# Mutating a nanobody against a Risingsunvirus coil containing protein

The target is the coil containing protein from Risingsunvirus risingsun.

Target sequence: MGEKKEFVVQGVHEYQYNGETHCEAVSDDKAKFWSVYRVDHQGLSSALCDCPTREKAEFIATRLNFVKDIREELNAMLAK

Starting nanobody, numbered sequentially rather than by an antibody scheme: QVQLQESGGGLVQAGGSLTLSCAVSGLDFSTASAGWFRQAPGKEREFVAAIEFPRNMVYYTDSVKGRFTISRDNAKNTVFLQMNSLKPEDTAVYYCAASRRSYLLNYPHPSVYDYWGQGTQVTVSS

The two are predicted to dock like this:
Amino acid sequence: MGEKKEFVVQGVHEYQYNGETHCEAVSDDKAKFWSVYRVDHQGLSSALCDCPTREKAEFIATRLNFVKDIREELNAMLAK
Amino acid sequence: QVQLQESGGGLVQAGGSLTLSCAVSGLDFSTASAGWFRQAPGKEREFVAAIEFPRNMVYYTDSVKGRFTISRDNAKNTVFLQMNSLKPEDTAVYYCAASRRSYLLNYPHPSVYDYWGQGTQVTVSS
Repeated sequence: MGEKKEFVVQGVHEYQYNGETHCEAVSDDKAKFWSVYRVDHQGLSSALCDCPTREKAEFIATRLNFVKDIREELNAMLAK
Repeated sequence: QVQLQESGGGLVQAGGSLTLSCAVSGLDFSTASAGWFRQAPGKEREFVAAIEFPRNMVYYTDSVKGRFTISRDNAKNTVFLQMNSLKPEDTAVYYCAASRRSYLLNYPHPSVYDYWGQGTQVTVSS
């Protein structure tokens, strides 16, 4: 089963290990911030931005997924 | 050319500790990712831990959580695996792996890593 969306939201927890900051993906109740990630169709991901709330991260991710859908529709029409 | 060289393996009694090192050359750590995999004889290579740079986003397989810690030293371009509370089940050849990209969703899959070391043997005696 493939990926549902290209842009996803992940809660993140930061902590210190030997003087360095480490981050770990966590559930919302443990998250310090929420990151928007771009996931391509090969499953590769990259962080785009960090948001102080899930609501703000979802707002961004929703708009990016909408723009992606429009771009894909246009590319399909141009390939004809 | 990206090259990875593991070191730090050896024989250790159960309950002991080892630190594995992976010296990496030819890779820009500003956006890269690295991981540790292991393979026991006759078994498939399995994911142990991964770290994505620059923010040090870390991931672990459940069987090593709380016992193993992946980390880095950018000044030496080195990735570490601190292994504590070792068990006989941890006996395997440990491989360092790296990619030029971050892999949030697919970090456990060997196919997302383009560069591999030769492996270092870890043997945990009971």

All structures and binding outcomes here are computed predictions, not measurements.

## Step 1: lysine in place of Arg55

Lysine in place of Arg55 vs. the starting design: predicted to bind more weakly. The binder's arginine, in CDR2, rests on target Cys23, hydrogen-bonds to target Ser35 and forms a salt bridge with target Asp50. The lysine variant yields no reliable pose. Lysine keeps the charge, so the likely loss is arginine's broad guanidinium group, which can serve two polar partners at once. The starting sequence remains the working design.

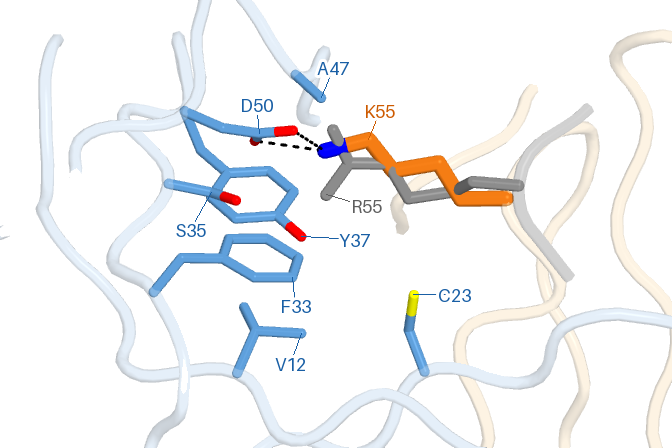
Lysine (orange) in place of Arg55 (gray), with target residues including Cys23, Ser35 and Asp50 in blue. Each close-up shows one of several predicted models, with close polar atoms joined by dashes; the text counts only contacts that most of the models share.

## Step 2: asparagine in place of Ser102

What asparagine in place of Ser102 does to predicted binding is leave it about as is. This CDR3 serine only grazes target Leu44 and Ser45. The longer asparagine lies against Leu44 and hydrogen-bonds to the Ser45 backbone, but these contacts bring no clear gain, and serine stays.

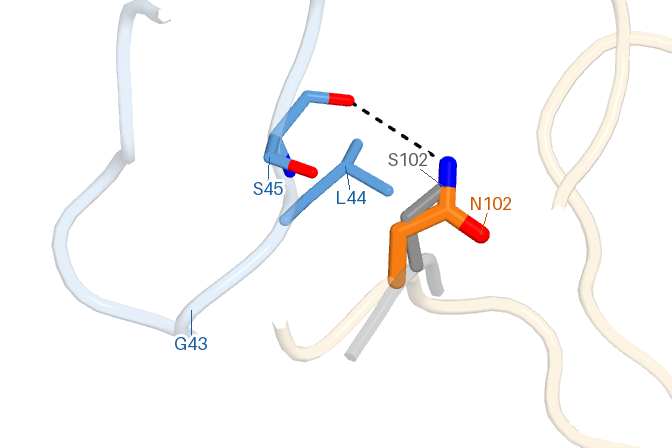
Asparagine in place of Ser102 near target Gly43, Leu44 and Ser45, with the old binder overlaid on the new pose.

## Step 3: tyrosine in place of Leu105

For the variant with tyrosine in place of Leu105, the computed verdict is inconsequential. The CDR3 leucine sits on target Val39, while tyrosine settles on target Val8. Exchanging one hydrophobic contact for another seems an even trade, and the mutation is not kept.

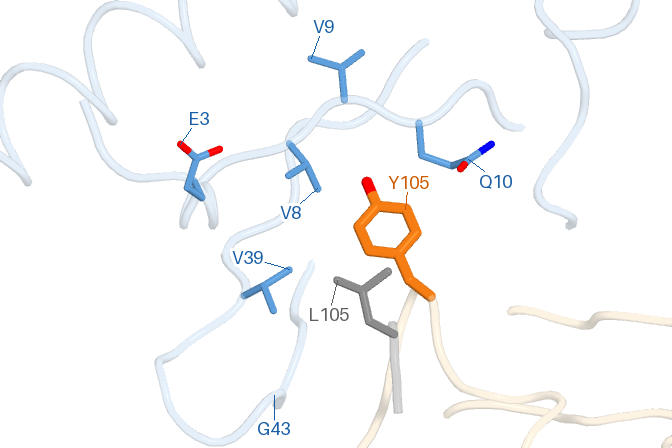
Tyrosine in place of Leu105, with target residues including Val8 and Val39.

## Step 4: histidine in place of Leu104

Given histidine in place of Leu104, the model would expect essentially unaltered binding. Leucine, in CDR3, leans on target Tyr37. Histidine keeps that contact, reaches target Gln10 and Ser45, and hydrogen-bonds to Ser45 through its own backbone. This partly polar patch appears to accept a polar ring without preferring it. Leucine stays.

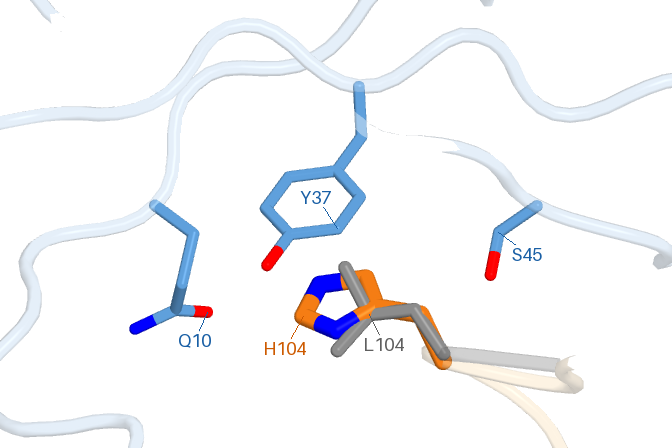
Histidine in place of Leu104 beside target Gln10, Tyr37 and Ser45.

## Step 5: threonine in place of Ser33, glycine in place of Arg101, asparagine in place of Ser102, aspartate in place of Asn106

With these four mutations, predicted binding improves relative to the working design. Binder position 33, in CDR1, has no lasting contact either way. In CDR3, Gly101 gives up arginine's salt bridge with target Asp40 and only brushes target Leu44. Asn102 makes two hydrogen bonds from its backbone to target Ser45, one of them to that residue's backbone. Asp106 skims target Gly43, where asparagine skimmed Gln42 through Leu44.

Asn102 was neutral alone, so the gain seems to need at least one of its companions. Flexible glycine may let the loop settle against the target strand, though nothing isolates that effect. All four mutations enter the working design.

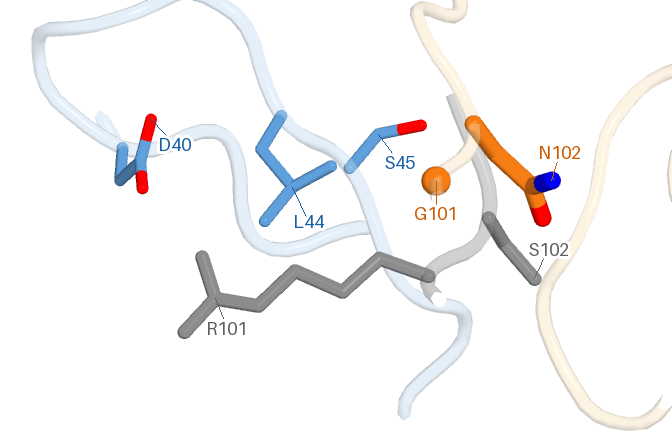
Asparagine in place of Ser102 and glycine in place of Arg101, with target Asp40, Leu44 and Ser45.

## Step 6: glycine in place of Ala32

Glycine in place of Ala32 enhances predicted affinity for the target. Neither residue at this CDR1 position holds a contact with the target, so contacts do not explain the gain. An indirect effect on loop shape is possible. Gly32 is carried forward.

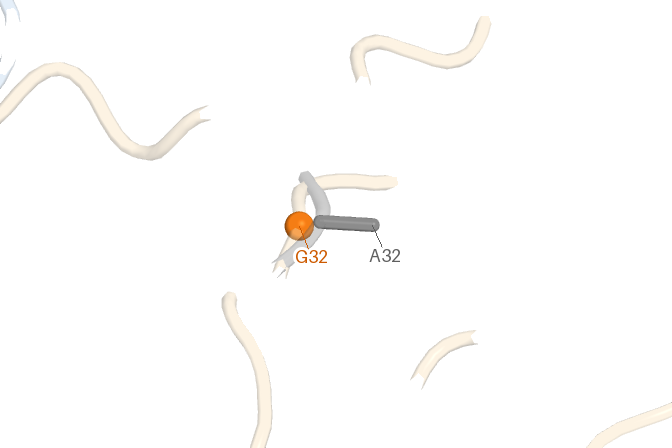
Glycine in place of Ala32, with no target residue near enough to draw.

## Step 7: arginine in place of His109

Arginine in place of His109 vs. the working design: equivalent in the prediction. This CDR3 position engages the target with neither side chain, so the added positive charge presumably has no partner. Histidine stays.

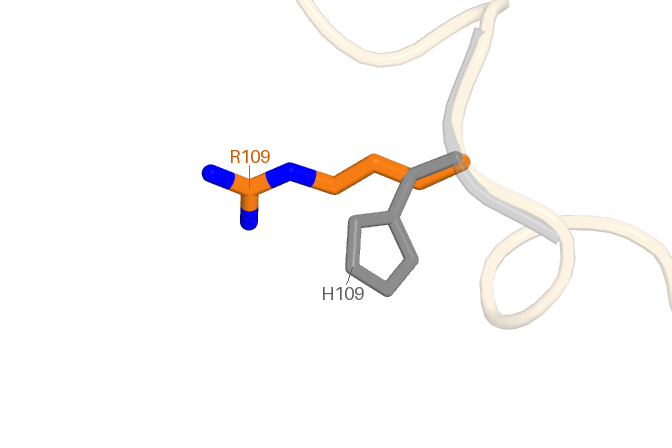
Arginine in place of His109, with no target residue within drawing range.

## Step 8: valine in place of Ala34, phenylalanine in place of Met57, serine in place of Asn102, glutamate in place of His109

What this set does to modelled binding is weaken it. In CDR2, Phe57 keeps methionine's contacts with target Val12, Cys23 and Glu24 and adds Ala25. Binder Ser102 retains both backbone hydrogen bonds to target Ser45, and binder positions 34 and 109 remain without stable contacts.

Elsewhere, binder Lys65 gains a salt bridge with target Glu24, while binder Arg55 loses a hydrogen bond to target Tyr37. The rigid phenyl ring might disturb the nearby arginine, or Val34 might strain the nanobody internally, but the causes cannot be separated. None of the four is kept.

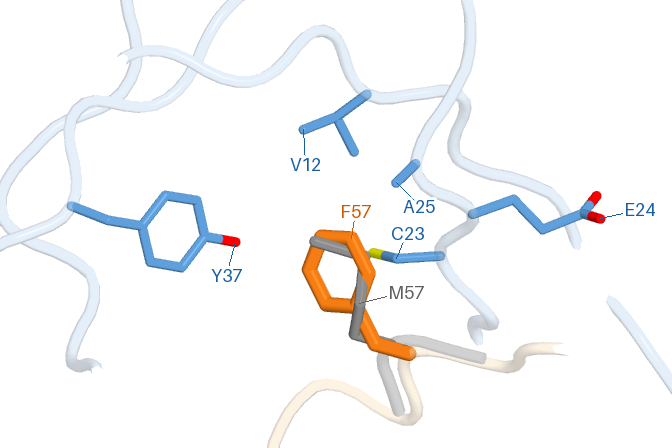
Phenylalanine in place of Met57 among target Val12, Cys23, Glu24, Ala25 and Tyr37.

## Step 9: tyrosine in place of Leu105

For tyrosine in place of Leu105 on the present working design, the computed verdict is beneficial. The binder's leucine no longer has a steady contact here, and the larger aromatic ring reaches target Val39. In step 3 the same mutation only swapped one contact for another; now it supplies a missing one, which probably explains the difference. Tyr105 is carried forward.

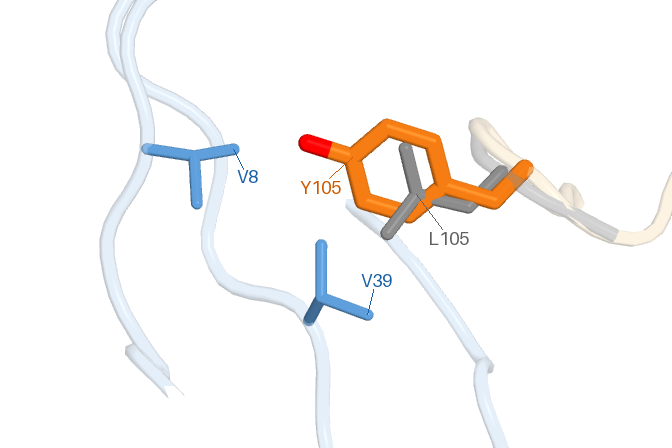
Tyrosine in place of Leu105 near target Val8 and Val39.

## Step 10: isoleucine in place of Arg55, threonine in place of Val58, tryptophan in place of Tyr103, threonine in place of Leu104

Given these mutations, the model would expect greatly diminished binding. The variant cannot be placed with confidence, leaving only the old contacts to read. In CDR2, Arg55 bonds to target Ser35 and Asp50, while Val58 lies on target His22 and Glu24 and pairs backbones with Cys23. In CDR3, Tyr103 covers target Gly43 and Leu44, and Leu104 meets target Gln10 and Tyr37, its backbone bonding to Ser45.

Isoleucine cannot replace arginine's polar bonds, and both threonines add polarity at packing sites. Any of the four may contribute, and all are dropped.

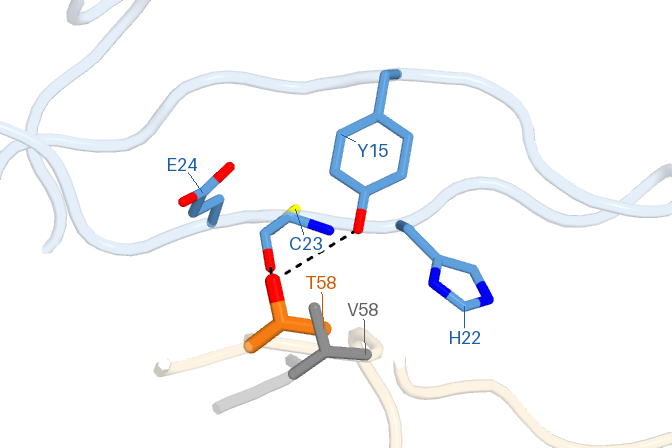
Threonine in place of Val58, with target Tyr15, His22, Cys23 and Glu24.

## Step 11: lysine in place of Tyr103

With lysine in place of Tyr103, predicted binding deteriorates sharply relative to the working design. Lysine still lies along target Gly43 and Leu44 and even adds a hydrogen bond to the backbone of target Gln42, so the contact partners alone do not explain the loss. A flat ring probably covers this glycine and leucine surface better than a flexible, charged chain. Tyrosine stays.

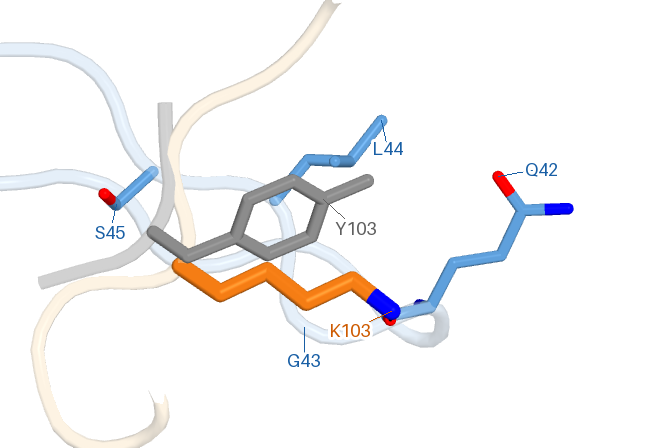
Lysine in place of Tyr103 beside target Gln42, Gly43, Leu44 and Ser45.

## Step 12: leucine in place of Tyr59, aspartate in place of Gly101, serine in place of Tyr103, isoleucine in place of Leu104

These substitutions greatly reduce predicted affinity for the target, and no dependable pose emerges. Beforehand, binder Tyr59 and Gly101 only graze target Ala25 and Leu44, respectively. Serine removes the ring over target Gly43 and Leu44, a plausible cause given step 11. Aspartate may also restrict the loop, and isoleucine's branch near the backbone may fit poorly by target Gln10 and Tyr37. The working design is unchanged.

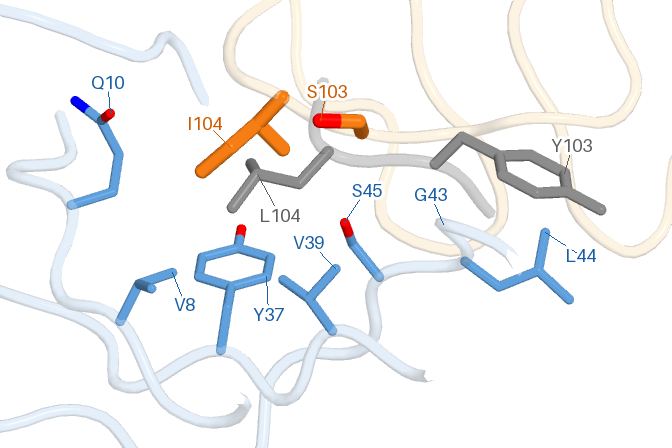
Isoleucine in place of Leu104 and serine in place of Tyr103, with target residues including Gln10, Tyr37, Gly43 and Leu44.

## Step 13: leucine in place of Arg55, leucine in place of Met57, glutamine in place of Tyr59, serine in place of Tyr103

This variant vs. the working design: predicted to be far weaker, with no trustworthy pose. Binder Leu55 cannot reproduce the bonds to target Ser35 and Asp50, and Ser103 again lacks the aromatic ring. Binder Leu57 puts a branched chain where methionine spans target Val12 and Cys23 through Ala25, while Gln59 alters only a marginal contact. Damage to both binding loops at once is a likely reading. The set is discarded.

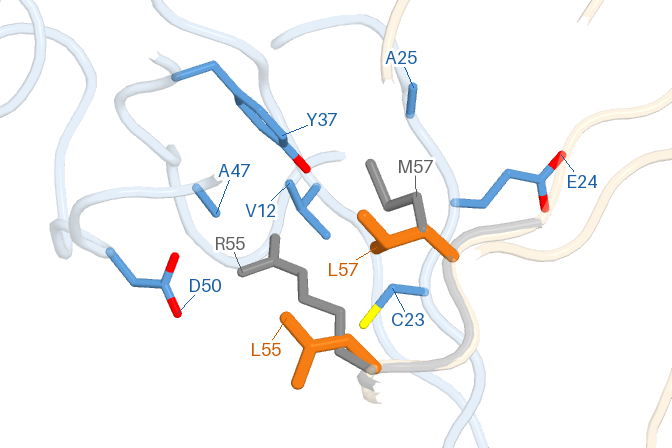
Leucines in place of Arg55 and Met57, overlaid on the earlier design's pose, with target residues including Val12, Cys23 and Asp50.

## Step 14: leucine in place of Gly101

What leucine in place of Gly101 does to predicted binding is weaken it. Leucine presses against target Leu44, which glycine hardly reaches, and binder Asn56 gains a hydrogen bond to target Glu20. A poorer result despite added contacts suggests that glycine's small size or backbone freedom matters more to CDR3 than extra packing. Glycine stays.

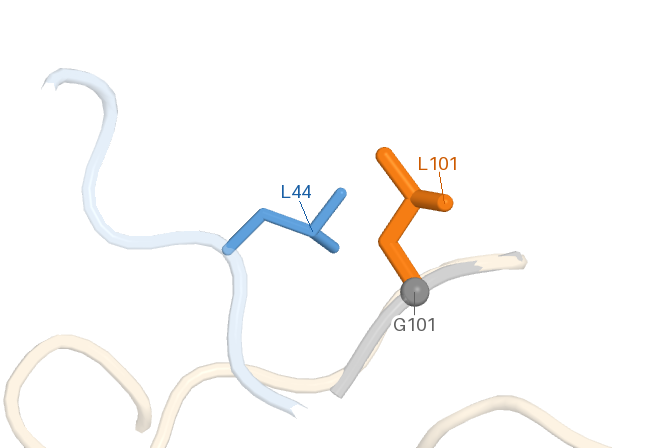
Leucine in place of Gly101 next to target Leu44.

## Step 15: methionine in place of Tyr59

For methionine in place of Tyr59, the computed verdict is inconsequential. The CDR2 tyrosine makes only glancing contact with target Ala25, and methionine makes none that persists. That contact seems to contribute little. The working design keeps tyrosine.

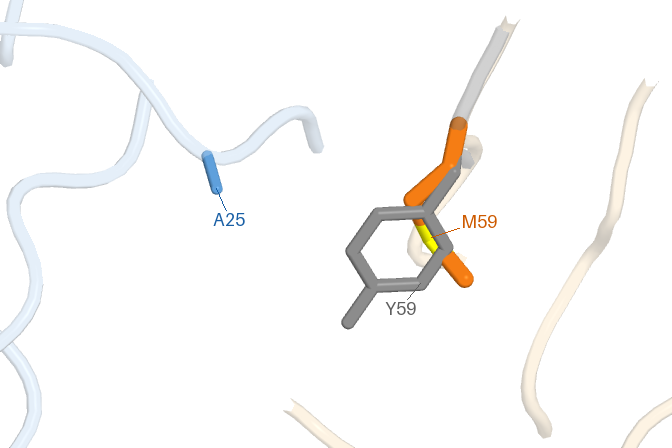
Methionine in place of Tyr59 near target Ala25.

## Step 16: methionine in place of Asn56, valine in place of Tyr59, tyrosine in place of Leu104, valine in place of Tyr105

Given this combination, the model would expect severely diminished binding, and it finds no convincing pose. Binder Asn56, in CDR2, normally hydrogen-bonds to the backbone of target Thr21, rests on His22 and pairs backbones with Cys23. Methionine lacks the amide for the first of these. In CDR3, Tyr104 may crowd target Gln10 and Tyr37, and Val105 may fall short of target Val39. Binder position 59 looks less suspect after step 15, but no cause is isolated. All four are dropped.

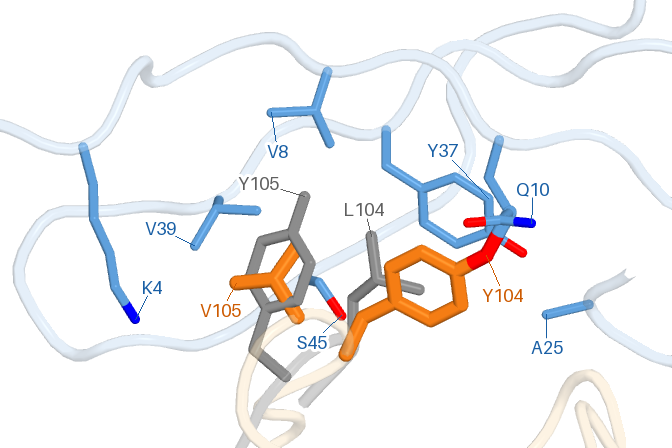
Tyrosine in place of Leu104 and valine in place of Tyr105, with target residues including Gln10, Tyr37, Val39 and Ser45.

## Step 17: proline in place of Leu104

With proline in place of Leu104, modelled binding deteriorates steeply relative to the working design. Proline touches target Ser45 but loses the backbone hydrogen bond to it, along with leucine's packing against target Gln10 and Tyr37. Proline has no backbone NH and little reach, and it constrains the loop. Histidine, tolerated in step 4, made all three contacts, which suggests that both backbone and side chain matter here. Leucine stays.

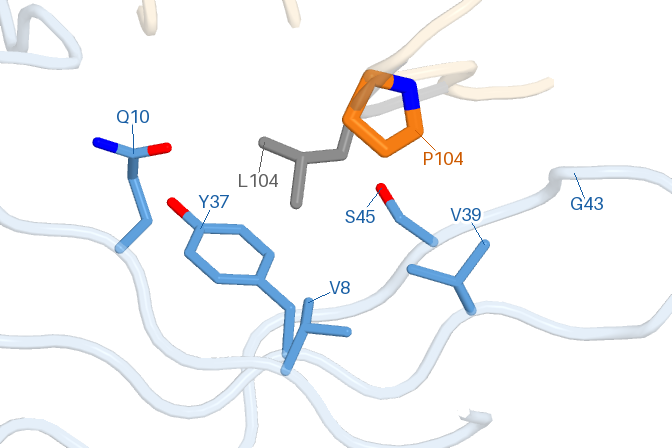
Proline in place of Leu104, with target residues including Gln10, Tyr37 and Ser45.

## Step 18: lysine in place of Arg55, glutamine in place of Met57, histidine in place of Asn102, phenylalanine in place of Tyr105

These substitutions reduce expected affinity for the target. Binder Lys55 only skirts target Thr21, Cys23, Ala47 and Asp50, making neither of arginine's polar bonds. Binder Gln57 keeps target Cys23 and hydrogen-bonds to Tyr37, but loses Val12, Glu24 and Ala25. In CDR3, His102 preserves both backbone bonds to target Ser45, and Phe105 shifts from target Val39 to Val8. Lysine was unfavorable alone in step 1 and probably contributes, though the others may too. None is kept.

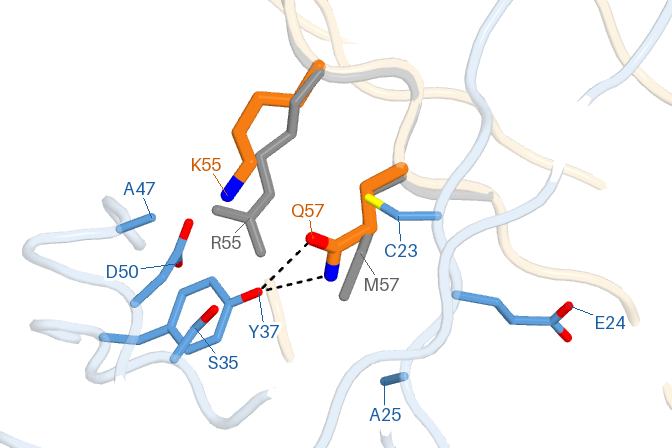
Lysine in place of Arg55 and glutamine in place of Met57, with target residues including Cys23, Ser35, Tyr37 and Asp50.

## Step 19: isoleucine in place of Asn102

Isoleucine in place of Asn102 vs. the working design: predicted to be about equivalent. The backbone pairing with target Ser45 survives, and packing against that serine replaces the other hydrogen bond. Serine and histidine also kept the pairing, so this binder position seems to act mainly through its backbone. Asparagine stays.

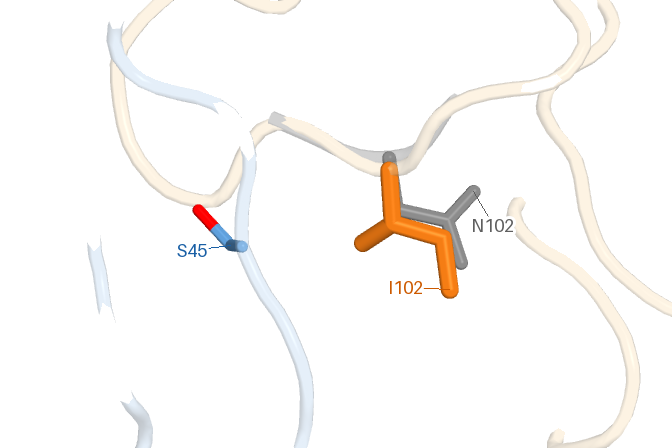
Isoleucine in place of Asn102 beside target Ser45.

## The final design

The best design is the one from step 9, carrying Gly32, Thr33, Gly101, Asn102, Tyr105 and Asp106. It is predicted to bind far better than the starting nanobody, with moderate confidence in the modelled interface.

Final sequence: QVQLQESGGGLVQAGGSLTLSCAVSGLDFSTGTAGWFRQAPGKEREFVAAIEFPRNMVYYTDSVKGRFTISRDNAKNTVFLQMNSLKPEDTAVYYCAASRGNYLYDYPHPSVYDYWGQGTQVTVSS

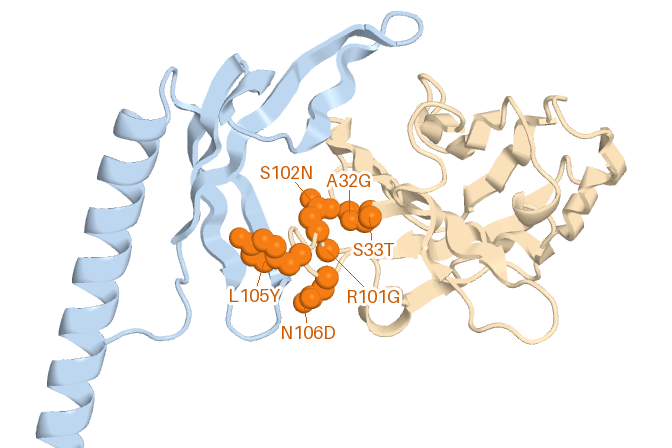
The whole final complex, with the target pale blue, the binder pale orange and the side chains that differ from the start as orange spheres.

## What this target wants from a binder

The predictions favor a binder that pairs backbones with two target strands, through CDR2 at Cys23 and CDR3 at Ser45. Binder framework residues Thr69 and Ser71 also rest on target Tyr17, though their importance is untested.

In CDR2, they favor arginine at 55 to engage target Ser35 and Asp50; even lysine falls short. Binder Asn56, Met57 and Val58 supply an amide, a flexible hydrophobic chain and a compact one along target Thr21 through Ala25. These three were changed only in groups, so their individual requirements are less certain.

In CDR3, they favor glycine at 101, a backbone at 102 positioned to meet target Ser45, and tyrosine at 103 over target Gly43 and Leu44. Binder position 104 suits a residue such as leucine that reaches target Gln10 and Tyr37 and leaves its backbone free to hydrogen-bond. Tyrosine at 105, against target Val39, helps once the earlier mutations are present. Glycine at 32 in CDR1 is favored without any steady contact.

The predictions argue against replacing binder Arg55, and against leucine at 101, lysine at 103 or proline at 104. They also caution against choosing a mutation just because it adds contacts, since several such variants fare no better or worse than the working design.